# Reading a minibinder interface, one edit at a time

The target is an isochorismatase-like domain-containing protein from Pseudomonadota.

Target sequence: MSKTALLVLDMQNELIDPRGKVGAEEKTRAVLDVMRAKGLPVAFVRVGFRADYADAISRSARLERLKKMKAIVIGTWGLEFPDAIKPLASEIVYTKRAVNPFFNTGLLTWLRRHEVTTLALTGVYTHMVVDSAARYADDAGFVVKVLEDCCASPDPELHRIECEKILPLFGTVISSQNFIASL

Starting binder: SEEDDELASELADVLLDLVDDEDDAGADENAVVRVTEKLKEVAPKELVLDVIIKAMQKVNKDLKSKRGRQMKSYLLGVFFLYDDQEAVANR

Predicted complex (target, then binder):
């Protein structure tokens, strides 16, 4: 008895290249529509920090650079979702402070509570949050499906390598269309 | 090389001027992309990171425009390709 959930990972305004007209965003919306129509669970995750970054835990130069850029700040346009893939009021949203969407969030507990056994992953960037989620979810005993046309990287070569060489080690890489057909 | 260093410096100045443009939205998005891609070809990683951070600071001055928001999203994507842990270890 399998139950599939859709994860929409870091598809927030600051992390989506708006010039991407083919966009993972449009394909993700198509999947969201089907999940909602079938009453299947969806969860949204975004990454963000307080304006003073007091809630950040990383010691990397990335944090100091994010501070200088005032990037990924809770309560700003950058953490909001594009209209096409905006969560419904009834849909859960987690805010993470790490790459891994399960780290220090309630996401794993929520998935277990809803008896989820299969995860469909969408998001940006393919080589960061999607990769991290796939590895963690496989370790945690989920069947992982990565919807390659619902994921993107600012470097298309990284996206290609992830989808062709890396993500297949942890799950099945498929199109949104084939995923929808399988529901 | 000395020629690449000089070109990188010039491209950095051009990029910062392009993002500091207070003109109407949309006029220079493609130019920002073209200049940034050239900068990535000729400049050392740390110069690229420094210029991207400075460009973001300028873009943050006006995020009401569609083009300002688009530039921020693009530049942040470039930042994440270049950002690494080595800079923390050297501080």
């Amino acid at each position: 008895m399998s139950k599939t959930a859709l994860l929409v990972l870091d598809m927030q305004n600051e992390l989506i290249d708006p010039r991407g007209k083919v966009g993972a965003e449009e394909k993700t919306r198509a999947v969201l529509d089907v999940m909602r129509a079938k009453g299947l669970p969806v969860a949204f995750v975004r990454v963000g920090f307080r304006a003073d970054y007091a809630d950040a835990i990383s010691r990397s130069a990335r944090l100091e650079r994010l501070k200088k850029m005032k990037a990924i700040v809770i309560g700003t346009w950058g953490l909001e979702f594009p209209d096409a893939i905006k969560p419904l009021a009834s849909e859960i949203v987690y805010t993470k402070r790490a790459v891994n969407p399960f780290f220090n969030t309630g996401l794993l507990t929520w998935l277990r509570r809803h008896e989820v056994t299969t995860l469909a992953l969408t998001g940006v960037y393919t080589h960061m949050v999607v990769d991290s989620a796939a590895r963690y979810a496989d370790d945690a005993g989920f069947v992982v499906k990565v919807l390659e046309d619902c994921c993107a990287s600012p470097d298309p070569e990284l996206h290609r390598i992830e989808c062709e060489k890396i993500l297949p080690l942890f799950g099945t890489v498929i199109s949104s269309q084939n995923f929808i057909a399988s529901l | 090389s000395e020629e690449d260093d000089e070109l990188a410096s010039e491209l950095a100045d051009v990029l910062l001027d392009l993002v500091d443009d207070e003109d109407d939205a949309g006029a220079d998005e493609n130019a920002v992309v073209r200049v940034t891609e050239k900068l990535k070809e000729v400049a050392p990683k740390e110069l690229v990171l420094d210029v991207i951070i400075k460009a973001m600071q300028k873009v943050n001055k006006d995020l009401k425009s569609k083009r300002g928001r688009q530039m921020k999203s693009y530049l942040l994507g470039v930042f994440f390709l270049y950002d690494d842990q080595e800079a923390v270890a050297n501080r």

All structures and binding outcomes here are predictions from a modeled interface, not measurements.

## 1. Q57E/Q70V

Problem: How does the starting binder respond to Q57E in helix 3 together with Q70V in helix 4?

Solution: Computed binding goes down, so the start remains the incumbent. Binder Q57 hydrogen-bonds to the backbone of target K68, whereas E57 only grazes that residue. V70 keeps the contact with target P18 and adds R19. The missing hydrogen bond is a plausible cause, though the edits are not separated.

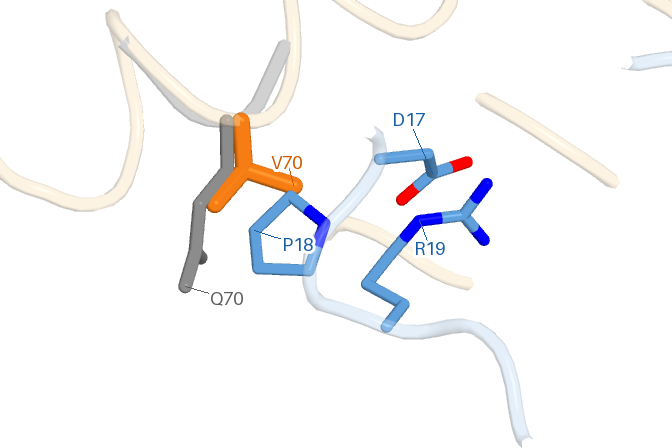
Q70V beside target D17, P18 and R19, with the old side chain gray, the new one orange and target residues blue. These views use one predicted model apiece and draw its polar contacts as dashes; some don't hold up in repeat predictions, and the text doesn't count them.

## 2. M56W

Problem: What happens when M56W puts tryptophan into helix 3?

Solution: The candidate scores below the incumbent. Binder M56 rests against target M69. W56 also reaches target E14 and A71 and hydrogen-bonds to the M69 backbone, but the pose shifts and binder N60 loses its own bond to that backbone. The bulky ring may disturb more than it adds.

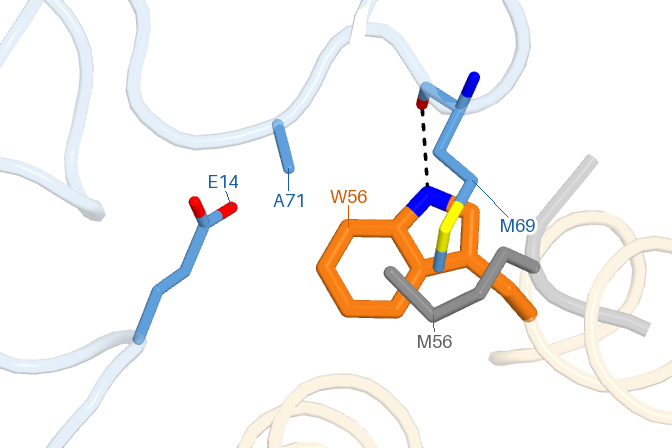
M56W with target E14, M69 and A71.

## 3. Q57W/N60H

Problem: How does helix 3 fare when Q57W/N60H swaps two amides for rings?

Solution: The predicted loss is large. Binder Q57 and N60 originally hydrogen-bond to the backbone of target K68 and M69, respectively. The edited binder cannot be placed reliably, so its contacts are unknown. Slender amides may simply fit this stretch of backbone better.

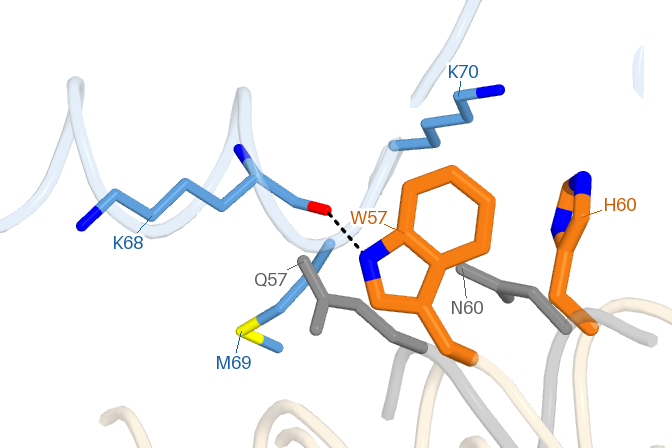
Q57W/N60H with target K68, M69 and K70.

## 4. L76Y

Problem: What does L76Y, a larger and more polar side chain in helix 4, do?

Solution: Computed binding drops sharply. Binder L76 sits against target L15 and A71; Y76 additionally meets E14, L66, I72 and Y125. Meanwhile, binder D83 loses its salt bridge to target R62. Tyrosine may crowd this largely hydrophobic patch or bury its hydroxyl without a partner. Touching more residues need not mean fitting better.

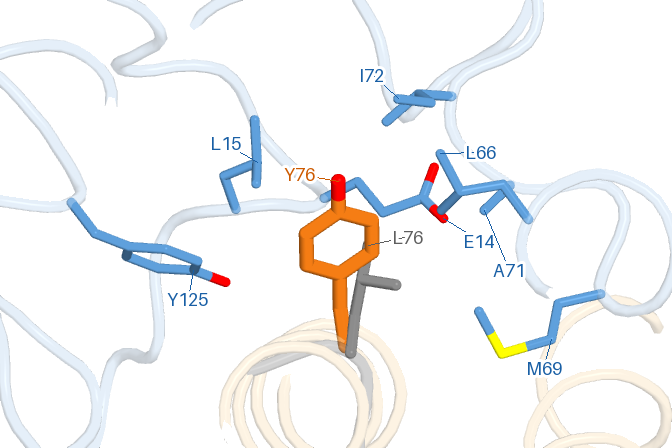
L76Y among target E14, L15, L66, M69, A71, I72 and Y125.

## 5. M56Y

Problem: How does tyrosine compare with methionine in M56Y?

Solution: The edit is predicted to be harmless, and the incumbent stays. Y56 retains the contact with target M69, adds A71 and hydrogen-bonds to E14. Binder K72 gives up its salt bridge to target E14, and binder L76 leaves target A71, so gains and losses may cancel.

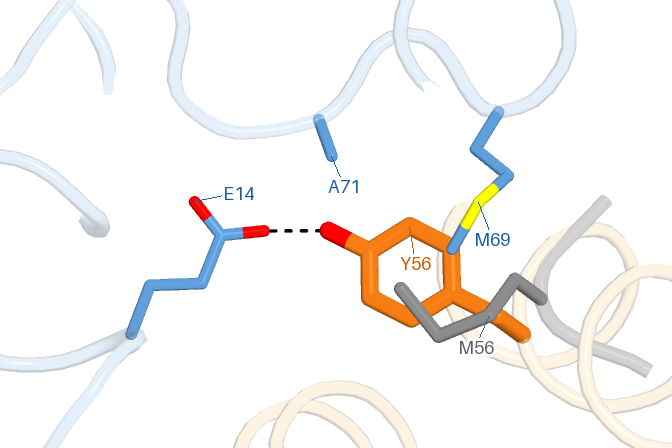
M56Y with target E14, M69 and A71.

## 6. M56K

Problem: What if M56K brings a positive charge to the same spot?

Solution: This candidate scores far below the incumbent. K56 still touches target M69 and takes over the salt bridge to target E14 from binder K72. Since K72 also loses that bridge in the harmless M56Y, a likelier cause is the cost of partly burying a charge where methionine sat.

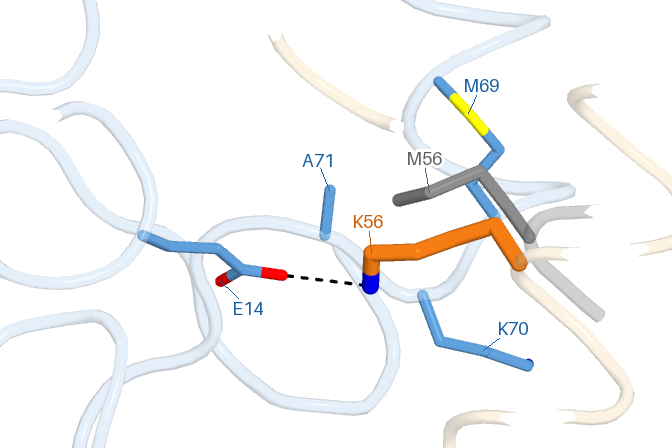
M56K near target E14, M69, K70 and A71.

## 7. R69V/S73K

Problem: What follows when R69V/S73K moves a positive charge one turn along helix 4?

Solution: The pair is predicted to be harmful. Binder V69 leans on target W77, as R69 does. Binder S73 hydrogen-bonds to the backbone of target N13, E14 and I16, while K73 instead lies against I16, P18 and W77. Lysine may be too long to sit so near the backbone, although R69V could contribute.

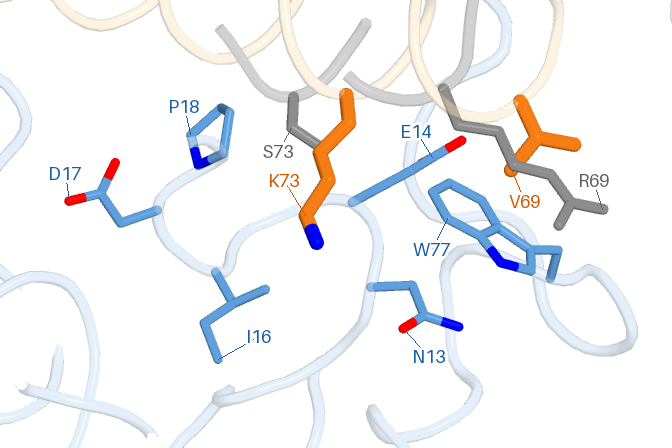
R69V/S73K with target N13, E14, I16, D17, P18 and W77.

## 8. E29D/F80V

Problem: E29D/F80V shortens one side chain in a loop and another in helix 4. What is the effect?

Solution: Computed binding goes down. Binder E29 only brushes target R19, and D29 has no lasting contact. Binder F80 nestles among target R62, I72 and Y125, of which V80 reaches only Y125. Losing the broad aromatic surface probably matters more, though neither edit is tested alone.

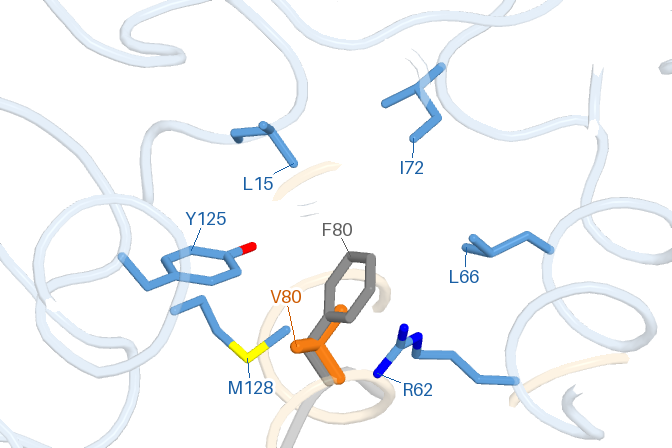
F80V among target L15, R62, L66, I72, Y125 and M128.

## 9. S73P/D84Y

Problem: How does helix 4 respond to the proline and tyrosine of S73P/D84Y?

Solution: The predicted gain is large, and this candidate becomes the incumbent. P73 trades serine's hydrogen bonds to the target backbone for packing against target E14, I16 and P18. Binder D84 has no stable partner, whereas Y84 meets target L158.

The pose also shifts, bringing binder D23, E29 and V32 against target R19, P156 and P154, respectively. A compact ring at one site and new hydrophobic surface at the other may seat the binder across a wider area, but neither edit can take the credit alone.

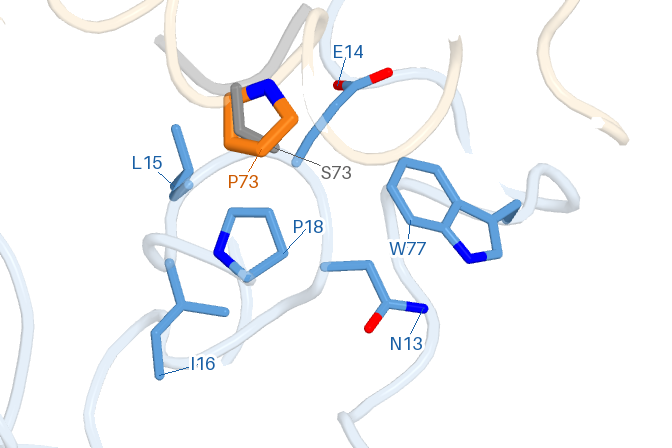
S73P with target N13, E14, L15, I16, P18 and W77.

## 10. K72L/P73K

Problem: What does K72L/P73K do at two neighboring positions in helix 4?

Solution: Computed binding falls steeply. L72 touches target E14 and W77 but cannot keep lysine's salt bridge to E14. K73 stays beside target P18, exchanging proline's E14 and I16 contacts for N13 and W77. Binder D23, E29 and V32 all lose their packing, suggesting that the pair undoes the wider seating.

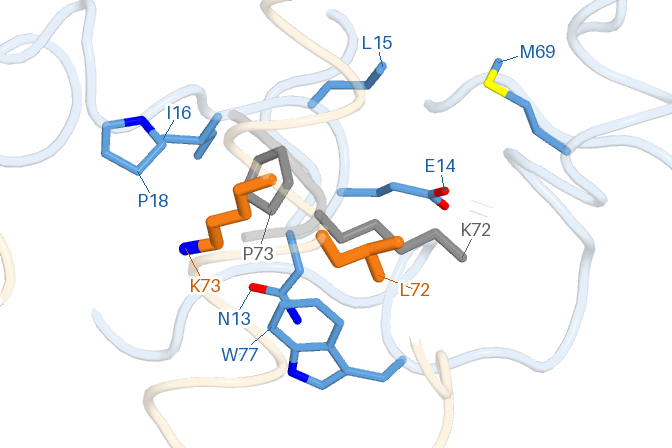
K72L/P73K near target N13, E14, I16, P18 and W77.

## 11. K72A

Problem: What happens when K72A alone trims that lysine to a methyl group?

Solution: Computed binding is about unchanged, and K72 is retained. A72 loses the salt bridge to target E14 and scarcely reaches E14 or W77, while binder M56 gains contact with E14. The bridge appears dispensable, which points toward P73K or the added leucine in the previous loss.

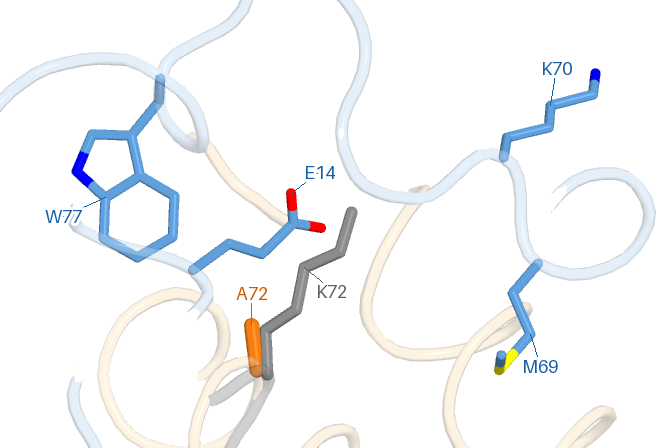
K72A with target E14, M69, K70 and W77.

## 12. Q70I

Problem: How does the hydrophobic swap Q70I play out in helix 4?

Solution: It scores about level with the incumbent and is not kept. Binder Q70 rests on target P18, which I70 hardly reaches. Binder Y74 moves from target R19 to P18, perhaps making up the difference.

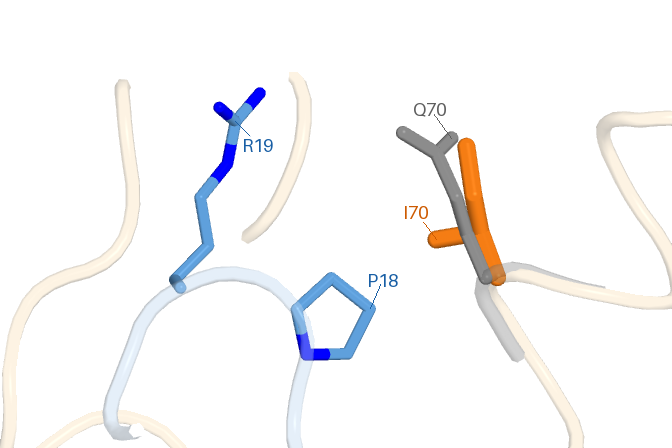
Q70I beside target P18 and R19.

## 13. L49F

Problem: What comes of L49F, which places an aromatic ring in helix 3?

Solution: Computed binding goes up, and L49F joins the incumbent. Both leucine and phenylalanine lie against target R65, and binder D83 loses its salt bridge to that arginine. The contact partners alone do not explain the gain. A flat ring may cover arginine better, possibly through a cation–π interaction.

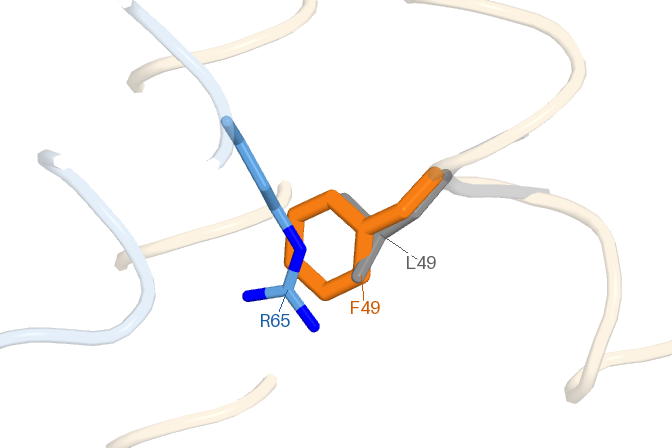
L49F beside target R65.

## 14. F49D

Problem: How does a negative charge, F49D, compare with that ring?

Solution: It is predicted to be very harmful. D49 replaces packing against target R65 with a salt bridge, but binder K45 now brings a like charge near R65. Binder D23 and E29 also lose their contacts with target R19 and P156. This position seems to value nonpolar coverage above charge pairing.

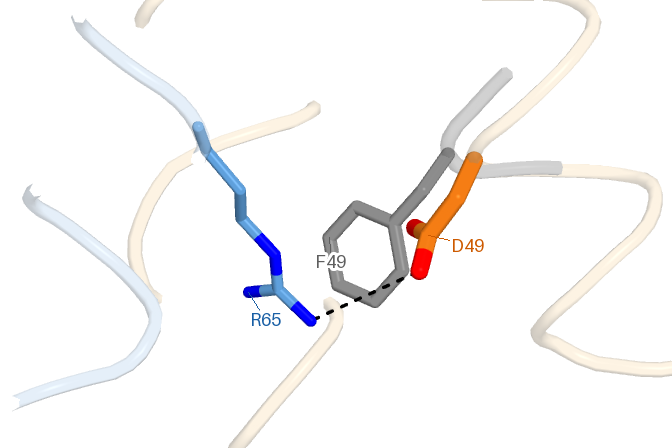
F49D beside target R65.

## 15. D83E

Problem: What changes when D83E lengthens an acidic side chain in helix 4?

Solution: There is no clear predicted gain or loss, so D83 stays. Either residue sits against target R62 and forms a salt bridge with it. The flexible arginine can probably accommodate both lengths.

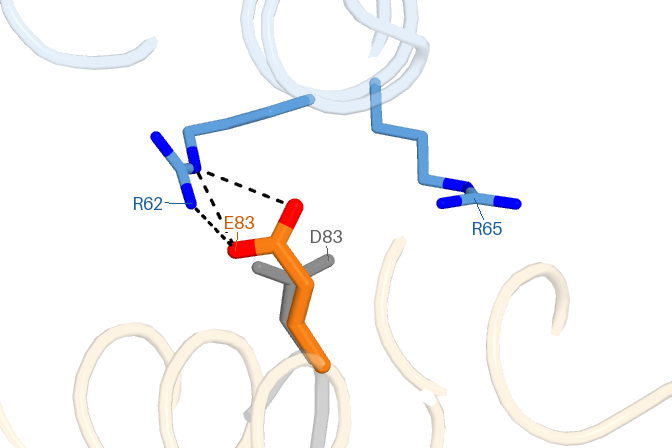
D83E with target R62 and R65.

## 16. P73G/F80D

Problem: Where does P73G/F80D, with glycine and aspartate in helix 4, rank?

Solution: It scores far below the incumbent. In the incumbent, P73 presses against target E14 and D17, which G73 merely skims. D80 keeps phenylalanine's contact with target Y125 but turns the R62 packing into a salt bridge. Binder D23 and E29 again lose contacts. Glycine's flexibility, a charge in the aromatic site, or both could be responsible.

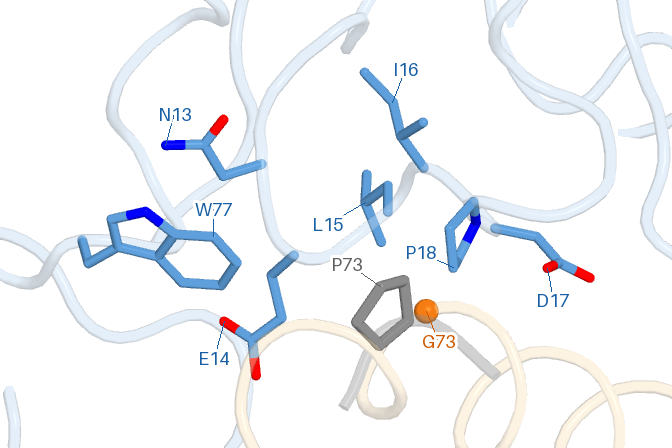
P73G with target N13, E14, L15, I16, D17, P18 and W77.

## 17. K72A

Problem: How does K72A behave now that the binder carries F49?

Solution: Computed binding again holds steady, and the incumbent stands. Here K72 lies against target E14 and W77, and A72 makes only glancing contact. Binder M56 and L63 pick up E14 and W77, respectively, which may compensate.

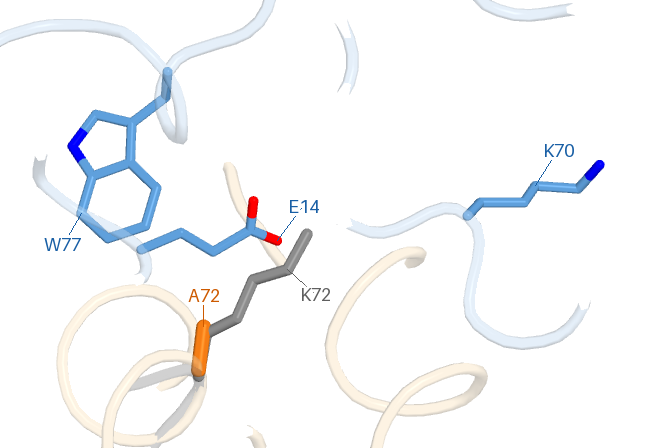
K72A with target E14, K70 and W77.

## 18. R69A/K72G

Problem: What results when R69A/K72G removes two positive charges from helix 4?

Solution: The result is a large predicted loss, and neither edit is kept. A69 preserves the contact with target W77, but G72 has no lasting hold on E14 or W77. Binder D23 and E29 lose target R19 and P156. Because alanine is tolerated at position 72, glycine may be loosening the helix, though the loss of binder R69 could also matter.

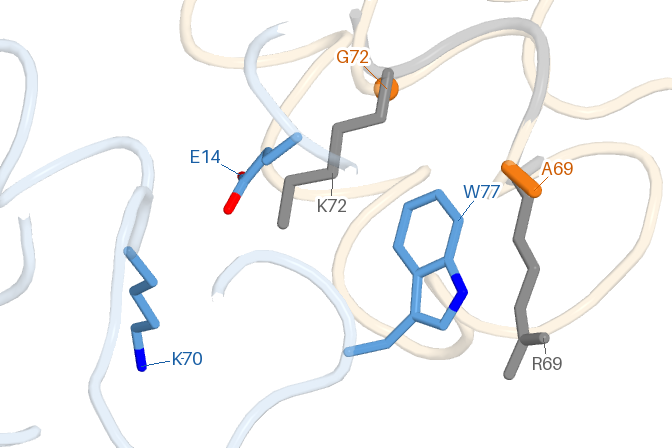
R69A/K72G with target E14, K70 and W77.

## What this target wants from a binder

The best design carries L49F/S73P/D84Y, and its computed binding is far above that of the start, with a confidently modeled interface.

Final binder: SEEDDELASELADVLLDLVDDEDDAGADENAVVRVTEKLKEVAPKELVFDVIIKAMQKVNKDLKSKRGRQMKPYLLGVFFLYDYQEAVANR

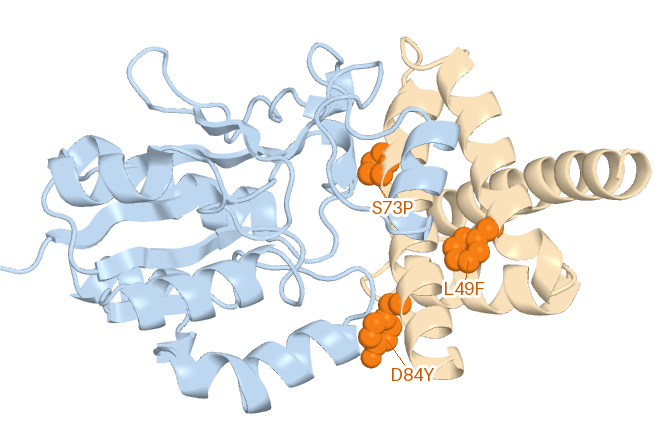
The final complex, with the target pale blue, the binder pale orange and the side chains of L49F/S73P/D84Y as orange spheres.

Binder helices 3 and 4 carry most of the interface. On helix 3, the predictions favor phenylalanine at position 49 against target R65, methionine or tyrosine at 56 against target M69, and amides at 57 and 60 for the target backbone.

On helix 4, they favor leucine over tyrosine at 76 and accept either acid at 83 beside target R62. Paired edits support keeping binder F80 against target R62 and Y125, and combining proline at 73 with a tyrosine at 84 that reaches target L158. Position 70 tolerates isoleucine, and 72 tolerates alanine. Binder I53 and F79 both cover target R65 and M69, but are never varied.

The predictions disfavor tryptophan or lysine at 56, aspartate at 49, and the combinations that put lysine at 73 or glycine at 72 or 73. Several large predicted losses also detach binder D23 and E29 from the target, so those contacts look worth preserving. Every candidate that swaps a hydrophobic side chain for a salt-bridging one scores far below its incumbent: even beside this target's charged residues, the predictions favor well-fitted nonpolar packing.